Q: What chemical problem does this site on the HTH cro/C1-type domain-containing protein pose?

A: The surface is mostly helical, with leucines lying among acidic and other polar groups. A binder has to cover the greasy side chains while finding partners for any polar atoms it buries. All structures and outcomes here are computed, not measured.

Q: The target is: MRKKEDKYDFRAFGLAIKEARLKRGLTREQVGALIEIDPRYLTNIENKGQHPSIQVLYDLVSLLHVSVDEFFLPANNLVKSTRRLQIEKYMDSFTDKELSLMETLASGINEARNIED

The starting nanobody is: EVQLVESGGGLVQAGDSLRLSCTASGRVLGIKNGAWFRQAPGKEREFVSVINLESGSTDYADSVRGRFSISADSAKNTVYLQMNSLKPEDTAVYYCAVRVVVRSPYTGGDIEQFHWGQGTQVTVSS

Structure prediction before any mutation:
């Protein structure tokens, strides 16, 4: 039995959209002109937990660089440590060959962890 | 397959003008909307200007209103930013963002995609 309180709550996503829009100096009318939606629809997404269509979701996250992972991946309580952020920064400059090496290392770490079981 | 290429950036002195171009290439059937954003070192990417090609309407950030002008040439799939009376605070990497129309490989119909360019540096010395 599905209840209304079992549906995903878009209010956190909507707030992130609003904050990203404001940081970039955009009005809702300007966003609406760019991605061709009614500014009132955007107001409902930002403030009232309106579920966006898939196309509007794509347009908003692409325009505003809002993380899809933060809102839509299963919760695992990941807190990004300073060390994790520094590693991510190093990888931004890696070539595909260097990233392949990192992938191999990560796979080896995972296998070593599983051996103790 | 869609690529946006910005050009026209460079080093100029305060008071000079520059014209930026952003051309959509690849399997592009047309463009619907264009915008320019800019990012100075250590700052967030901020809105500069937008144009809707169907209605012809334009809008601008307050910091550039009256100095910058956005336009488009739909036949060339190109969006332009004319920047007049440049100031040192206009120094940034300028990015175009364009809503393009492409042929869907799955349905054979038209779909719309939002793309960003790679950026072009504009440096304004005093």

Numbering each chain sequentially, how do the two meet?

A: The binder's A35, V50 and F114 gather around target L34, while framework residues F37, F47 and W116 cover target L26 and L63. Binder K32 and R99 form salt bridges with target E36 and D59, respectively.

Q: What does D59N do in the binder's CDR2?

A: The modelled interface deteriorates. The binder's aspartate hydrogen-bonds to target Q30 and rests against it, whereas the asparagine variant has no reliable pose. An amide can also form hydrogen bonds, so the charge or the paired acceptor oxygens may matter.

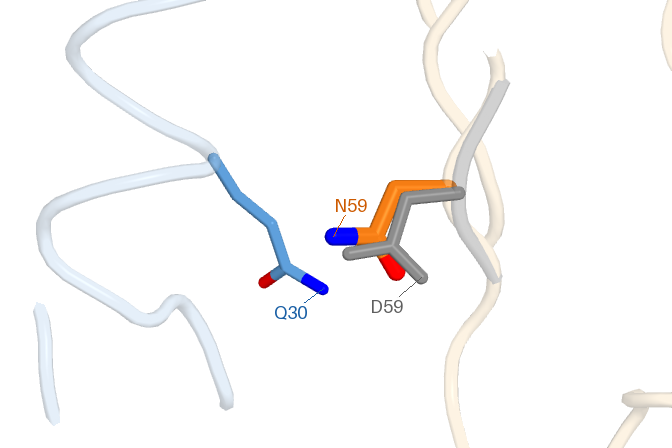
Binder D59N near target Q30, overlaid on the earlier pose, with the old side chain gray, the new one orange and target residues blue. Dashes in these pictures mark polar contacts in a single prediction; a bond that most other predictions lack is treated as absent in the text.

Q: What about N33D in CDR1 together with F114L in CDR3?

A: This variant is expected to be a weaker binder, and its placement is uncertain. Binder N33 hydrogen-bonds to the backbone of target A33 and touches L34 and E36, while binder F114 lies against target L34, S62 and L63. Aspartate could repel E36 and leucine offers less surface, but the effects cannot be separated.

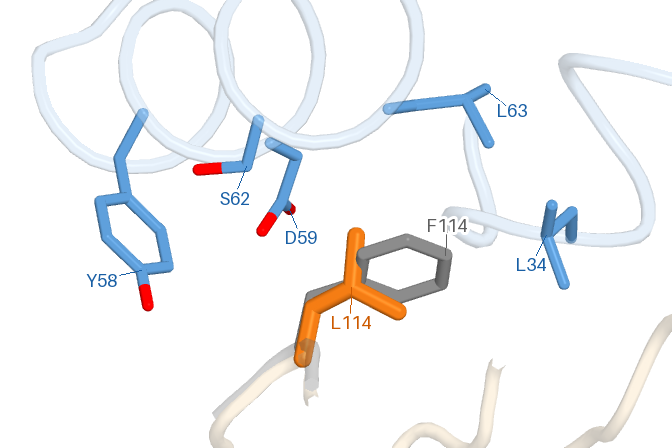
Binder F114L beside target L34, Y58, D59, S62 and L63, overlaid on the earlier pose.

Q: How does D59T fare in the binder?

A: It is predicted to diminish binding. No dependable pose shows whether threonine reaches target Q30. Like asparagine, it lacks the carboxylate, which suggests that polarity alone is insufficient here.

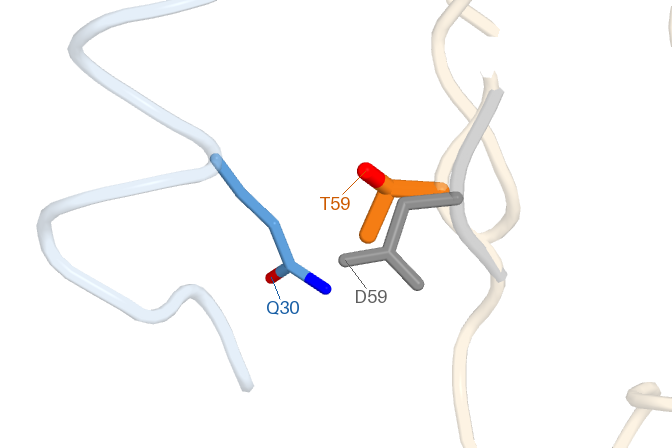
Binder D59T near target Q30, overlaid on the earlier pose.

Q: And N33L in CDR1?

A: The modelled interaction gets weaker, with no convincing arrangement of the chains. Leucine is close to asparagine in size and might suit target L34, but its side chain cannot donate a hydrogen bond. That probably matters beside the exposed backbone of target A33.

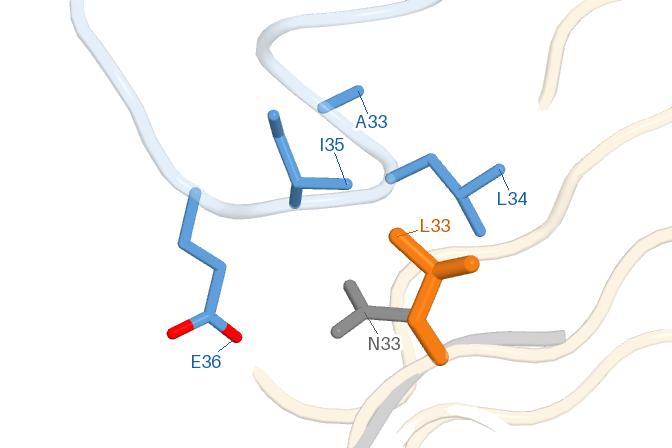
Binder N33L among target A33, L34, I35 and E36, overlaid on the earlier pose.

Q: What happens with A35L, also in CDR1?

A: A weaker binder is expected. The alanine's methyl group already meets target L34, so leucine may simply not fit. The variant's pose is too uncertain to confirm a clash.

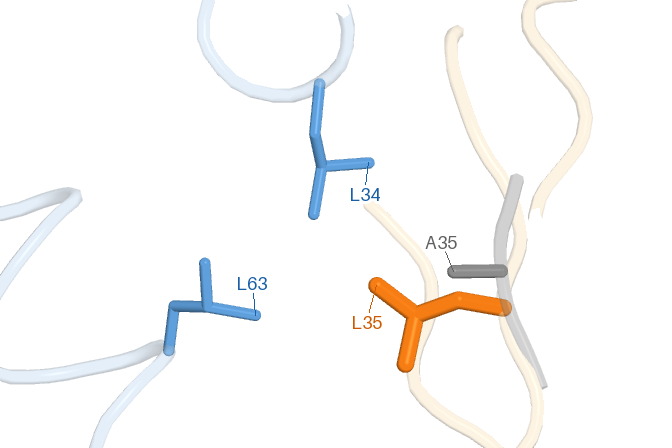
Binder A35L with target L34 and L63.

Q: Suppose CDR3 takes both R99Q and F114Y?

A: The modelled interface deteriorates, leaving no trustworthy pose. Glutamine removes the charge that pairs with target D59, and tyrosine adds a hydroxyl to a ring lying against target L34 and L63. Either could be costly.

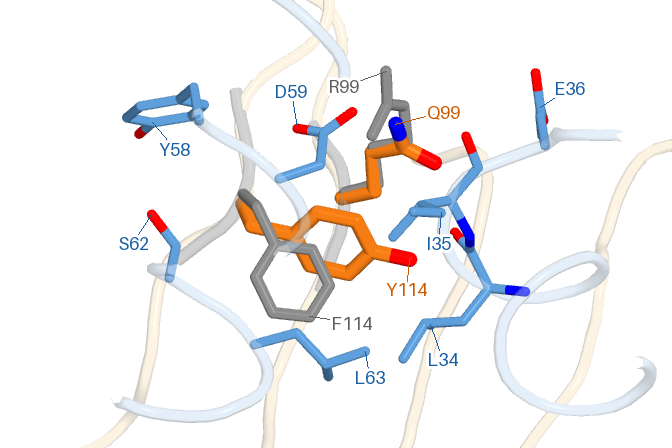
Binder F114Y and R99Q with target L34, I35, E36, Y58, D59, S62 and L63, overlaid on the earlier pose.

Q: What does N52G do in CDR2?

A: Predicted binding stays about the same. The asparagine only grazes target A33 and E36, and glycine makes no lasting contact, so there seems little to lose in this design. The mutation is not kept.

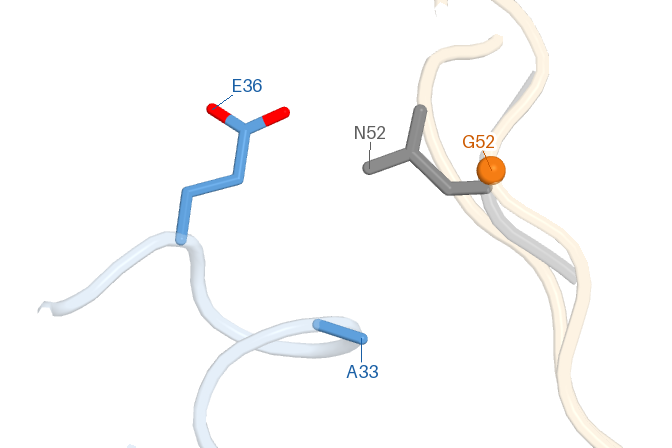
Binder N52G near target A33 and E36.

Q: And G34K in CDR1?

A: The modelled interaction is essentially unchanged. Glycine just brushes target L34, and lysine finds no steady partner. Binder N33 gains a hydrogen bond to the backbone of target L34, while binder A35 and F114 lose touch with that leucine. These shifts may cancel, and the starting sequence remains the best design so far.

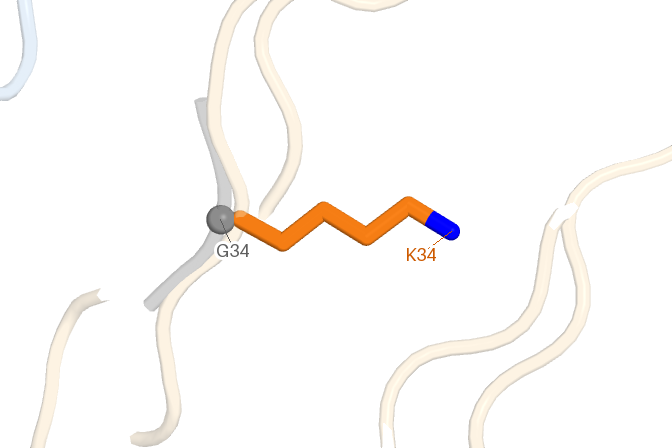
Binder G34K, with no target residue close enough to be drawn.

Q: How about N33D paired with V50T in CDR2?

A: Together they are predicted to diminish binding, and the pose becomes doubtful. Aspartate replaces a hydrogen-bond donor with a negative charge near target E36. Threonine keeps valine's shape but brings a hydroxyl to the contact with target L34. Neither can be blamed individually.

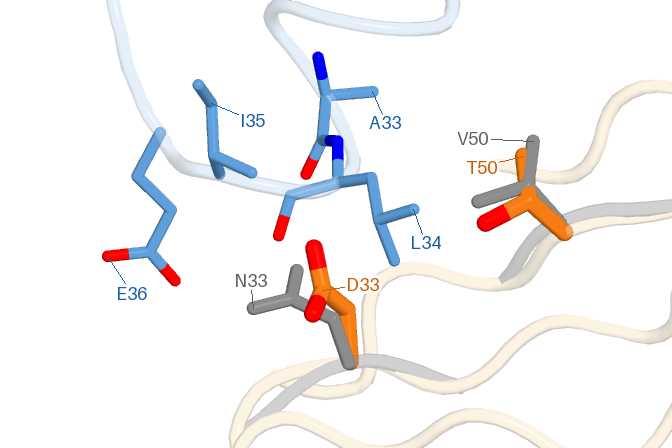
Binder N33D and V50T with target A33, L34, I35 and E36, overlaid on the earlier pose.

Q: What does the binder's R99Q do alone?

A: The modelled interaction gets weaker, again without a reliable pose. Neutral glutamine cannot reproduce arginine's salt bridge to target D59, so positive charge looks important. This mutation could account for the earlier decline alongside F114Y, though it does not clear the tyrosine.

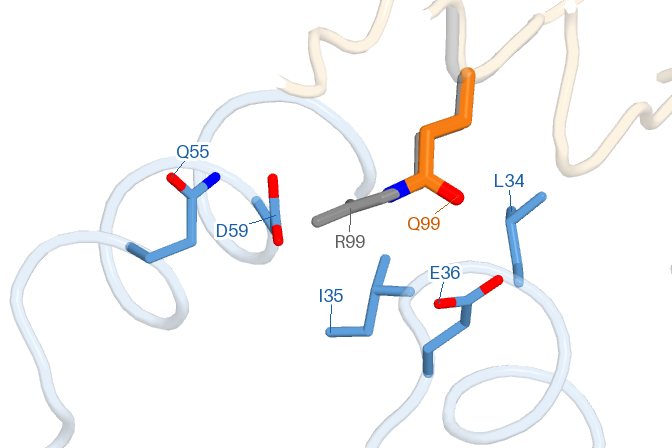
Binder R99Q with target L34, I35, E36, Q55 and D59, overlaid on the earlier pose.

Q: And the binder pair N33D and R99Y?

A: The variant is expected to be a weaker binder, with its position unresolved. It adds a negative charge near target E36 and removes the positive one facing target D59. Both plausibly hurt against an acidic patch, although their shares are unknown.

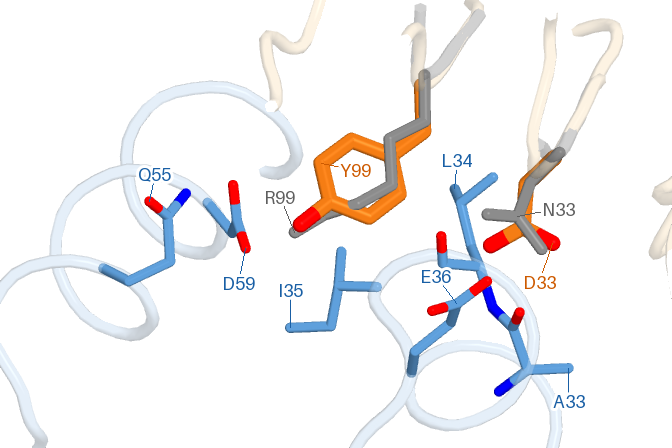
Binder R99Y and N33D with target A33, L34, I35, E36, Q55 and D59, overlaid on the earlier pose.

Q: What comes of F114I in CDR3?

A: The modelled interface improves, making this the best design so far. Phenylalanine touches target L34, S62 and L63, and its backbone hydrogen-bonds to target Y58. Isoleucine instead rests against target D59, an exchange that does not itself explain the gain. The smaller, branched side chain may let the chains settle differently, since binder N52 now hydrogen-bonds to the backbone of target A33.

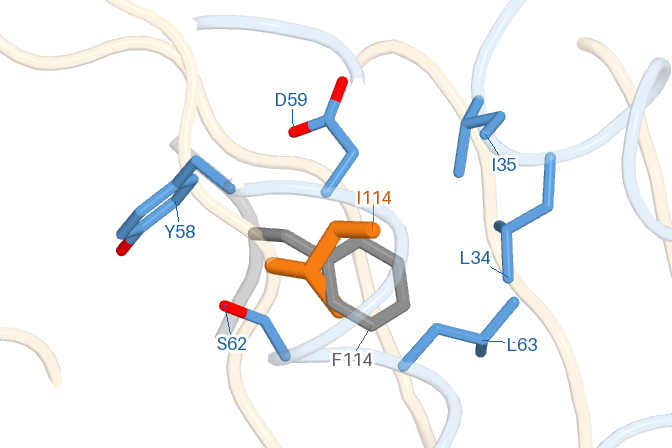
Binder F114I with target L34, I35, Y58, D59, S62 and L63.

Q: From that design, what does I114Y do?

A: The modelled interaction gets much weaker. Isoleucine's fit against target D59 gives way to a complex with no credible pose. As phenylalanine also trails isoleucine, an aromatic ring may be too bulky here, and the hydroxyl could add a further cost.

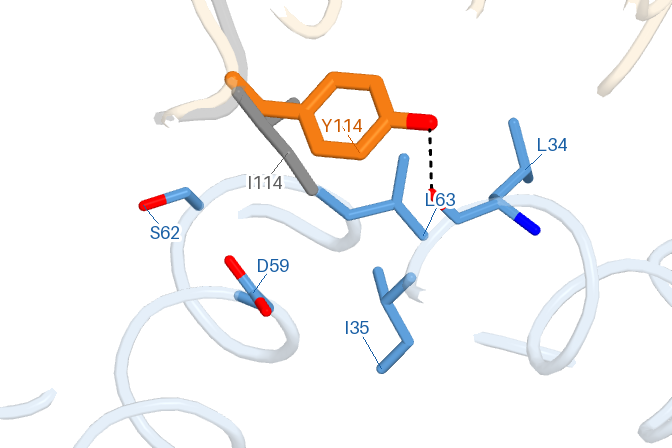
Binder I114Y with target L34, I35, D59, S62 and L63.

Q: What about N52F in CDR2?

A: It is predicted to diminish binding sharply, and the chains cannot be placed with confidence. Phenylalanine cannot make the asparagine's hydrogen bond to the backbone of target A33, and it needs more room. Glycine was tolerated before that bond formed, so either lost bonding or crowding could be responsible.

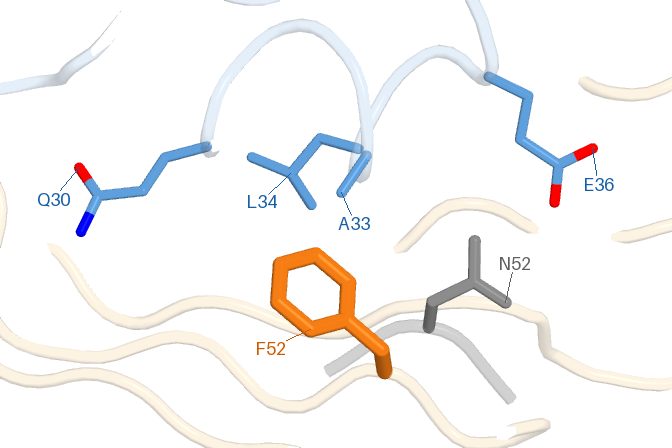
Binder N52F with target Q30, A33, L34 and E36.

Q: How does R99K fare in CDR3?

A: This variant is expected to be a stronger binder, and it becomes the best design so far, with I114 retained. Arginine leans on target I35 and pairs with target D59. Lysine keeps that salt bridge, adds one to target E36 and hydrogen-bonds to the backbone of I35. Its compact charged tip apparently fits between the acids better than arginine's broad, flat one.

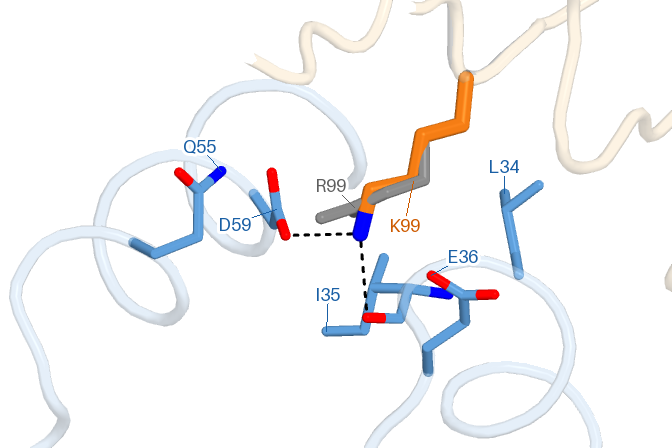
Binder R99K with target L34, I35, E36, Q55 and D59.

Q: And N33R in CDR1?

A: The modelled interface deteriorates badly. The asparagine by now hydrogen-bonds to the backbone of target L34. Arginine bonds to that of target A33 instead, still touches L34 and gains a salt bridge with target E36. However, binder V50 loses contact with target A33, and binder I114 with target I35. The long side chain may disturb the fit more than its charge helps.

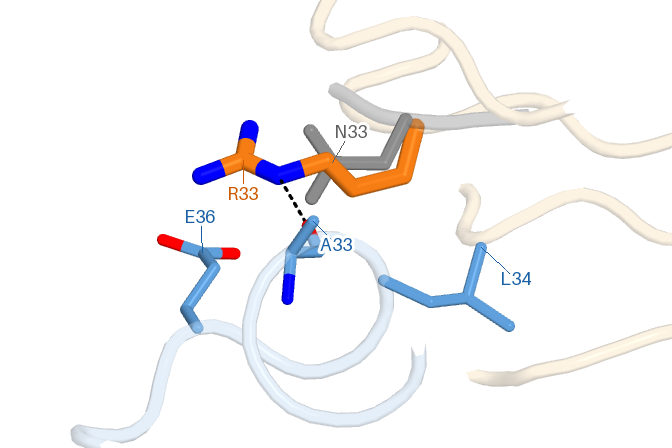
Binder N33R with target A33, L34 and E36.

Q: What happens with N33S in CDR1 plus S57T in CDR2?

A: The pair is predicted to boost binding, and both carry forward into the best design so far. Serine preserves the packing and the backbone hydrogen bond with target L34, using a smaller side chain. Binder S57 has no steady contact and T57 only skims target A33, while binder I114 loses its contact with target I35. These changes do not clearly explain the gain, and neither mutation can take sole credit.

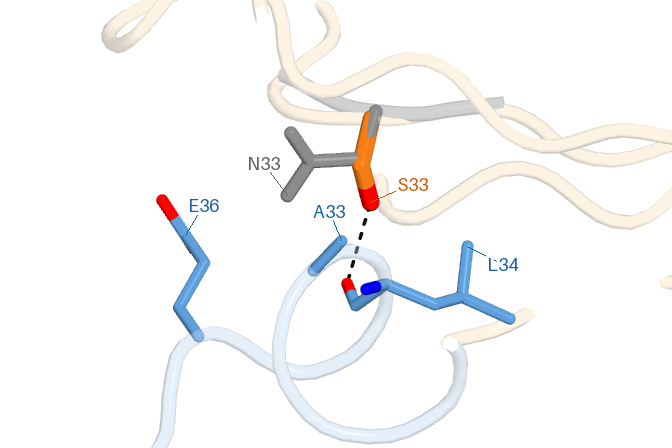
Binder N33S with target A33, L34 and E36.

Q: What does N52M do in CDR2?

A: The modelled interaction gets far weaker. Methionine lies against target A33 but gives up the hydrogen bond to its backbone, and binder V50 loses contact with target Q30. As with phenylalanine, a larger nonpolar group seems a poor substitute for the amide.

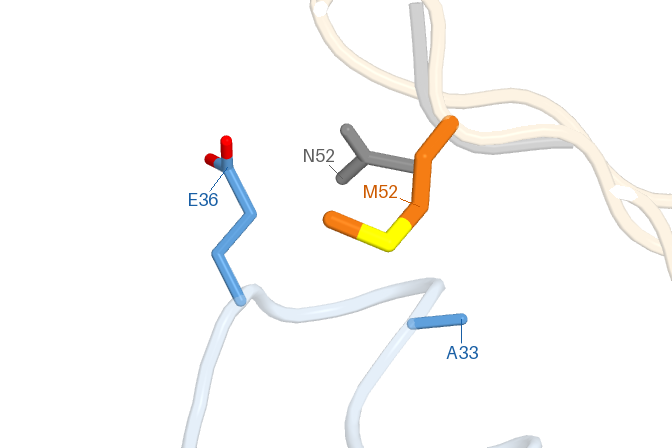
Binder N52M with target A33 and E36.

Q: Which design is best overall?

A: The one carrying N33S, S57T, R99K and F114I. It has a confidently modelled interface and is expected to be a much stronger binder than the start.

Its sequence is: EVQLVESGGGLVQAGDSLRLSCTASGRVLGIKSGAWFRQAPGKEREFVSVINLESGTTDYADSVRGRFSISADSAKNTVYLQMNSLKPEDTAVYYCAVKVVVRSPYTGGDIEQIHWGQGTQVTVSS

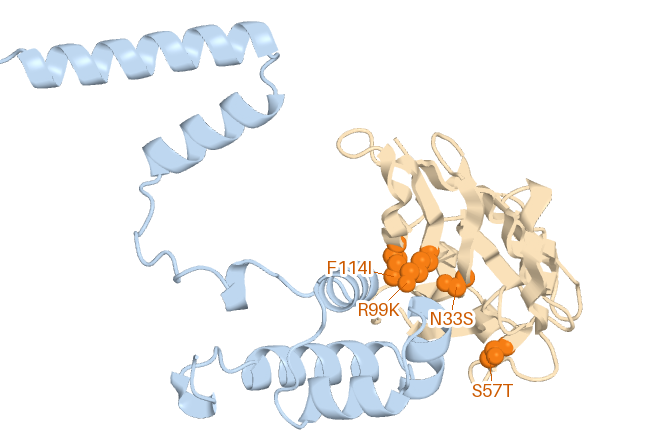
The final complex, with the target pale blue, the binder pale orange and side chains that differ from the start as orange spheres.

Q: What does this target want from a binder?

A: The predictions favor close nonpolar coverage of its leucines. Binder A35 and V50 meet target L34, while F37, F47 and W116 cover target L26 and L63, although those framework positions were not varied. At binder position 114, isoleucine is preferred to an aromatic ring.

They also favor precisely placed polar groups. Lysine at binder position 99 links target E36 and D59, with binder K32 also pairing with E36. A small hydrogen-bond donor at binder position 33 and asparagine at 52 engage the backbone of target L34 and A33, and aspartate at binder position 59 suits target Q30.

The modelled results argue against removing the charge at binder position 59 or 99, putting leucine or arginine at 33, and adding nonpolar bulk at 35 or 52. Aspartate at 33 is suspect too, though it appears only in paired mutations. Even a new salt bridge can accompany weaker predicted binding when neighbouring contacts are lost.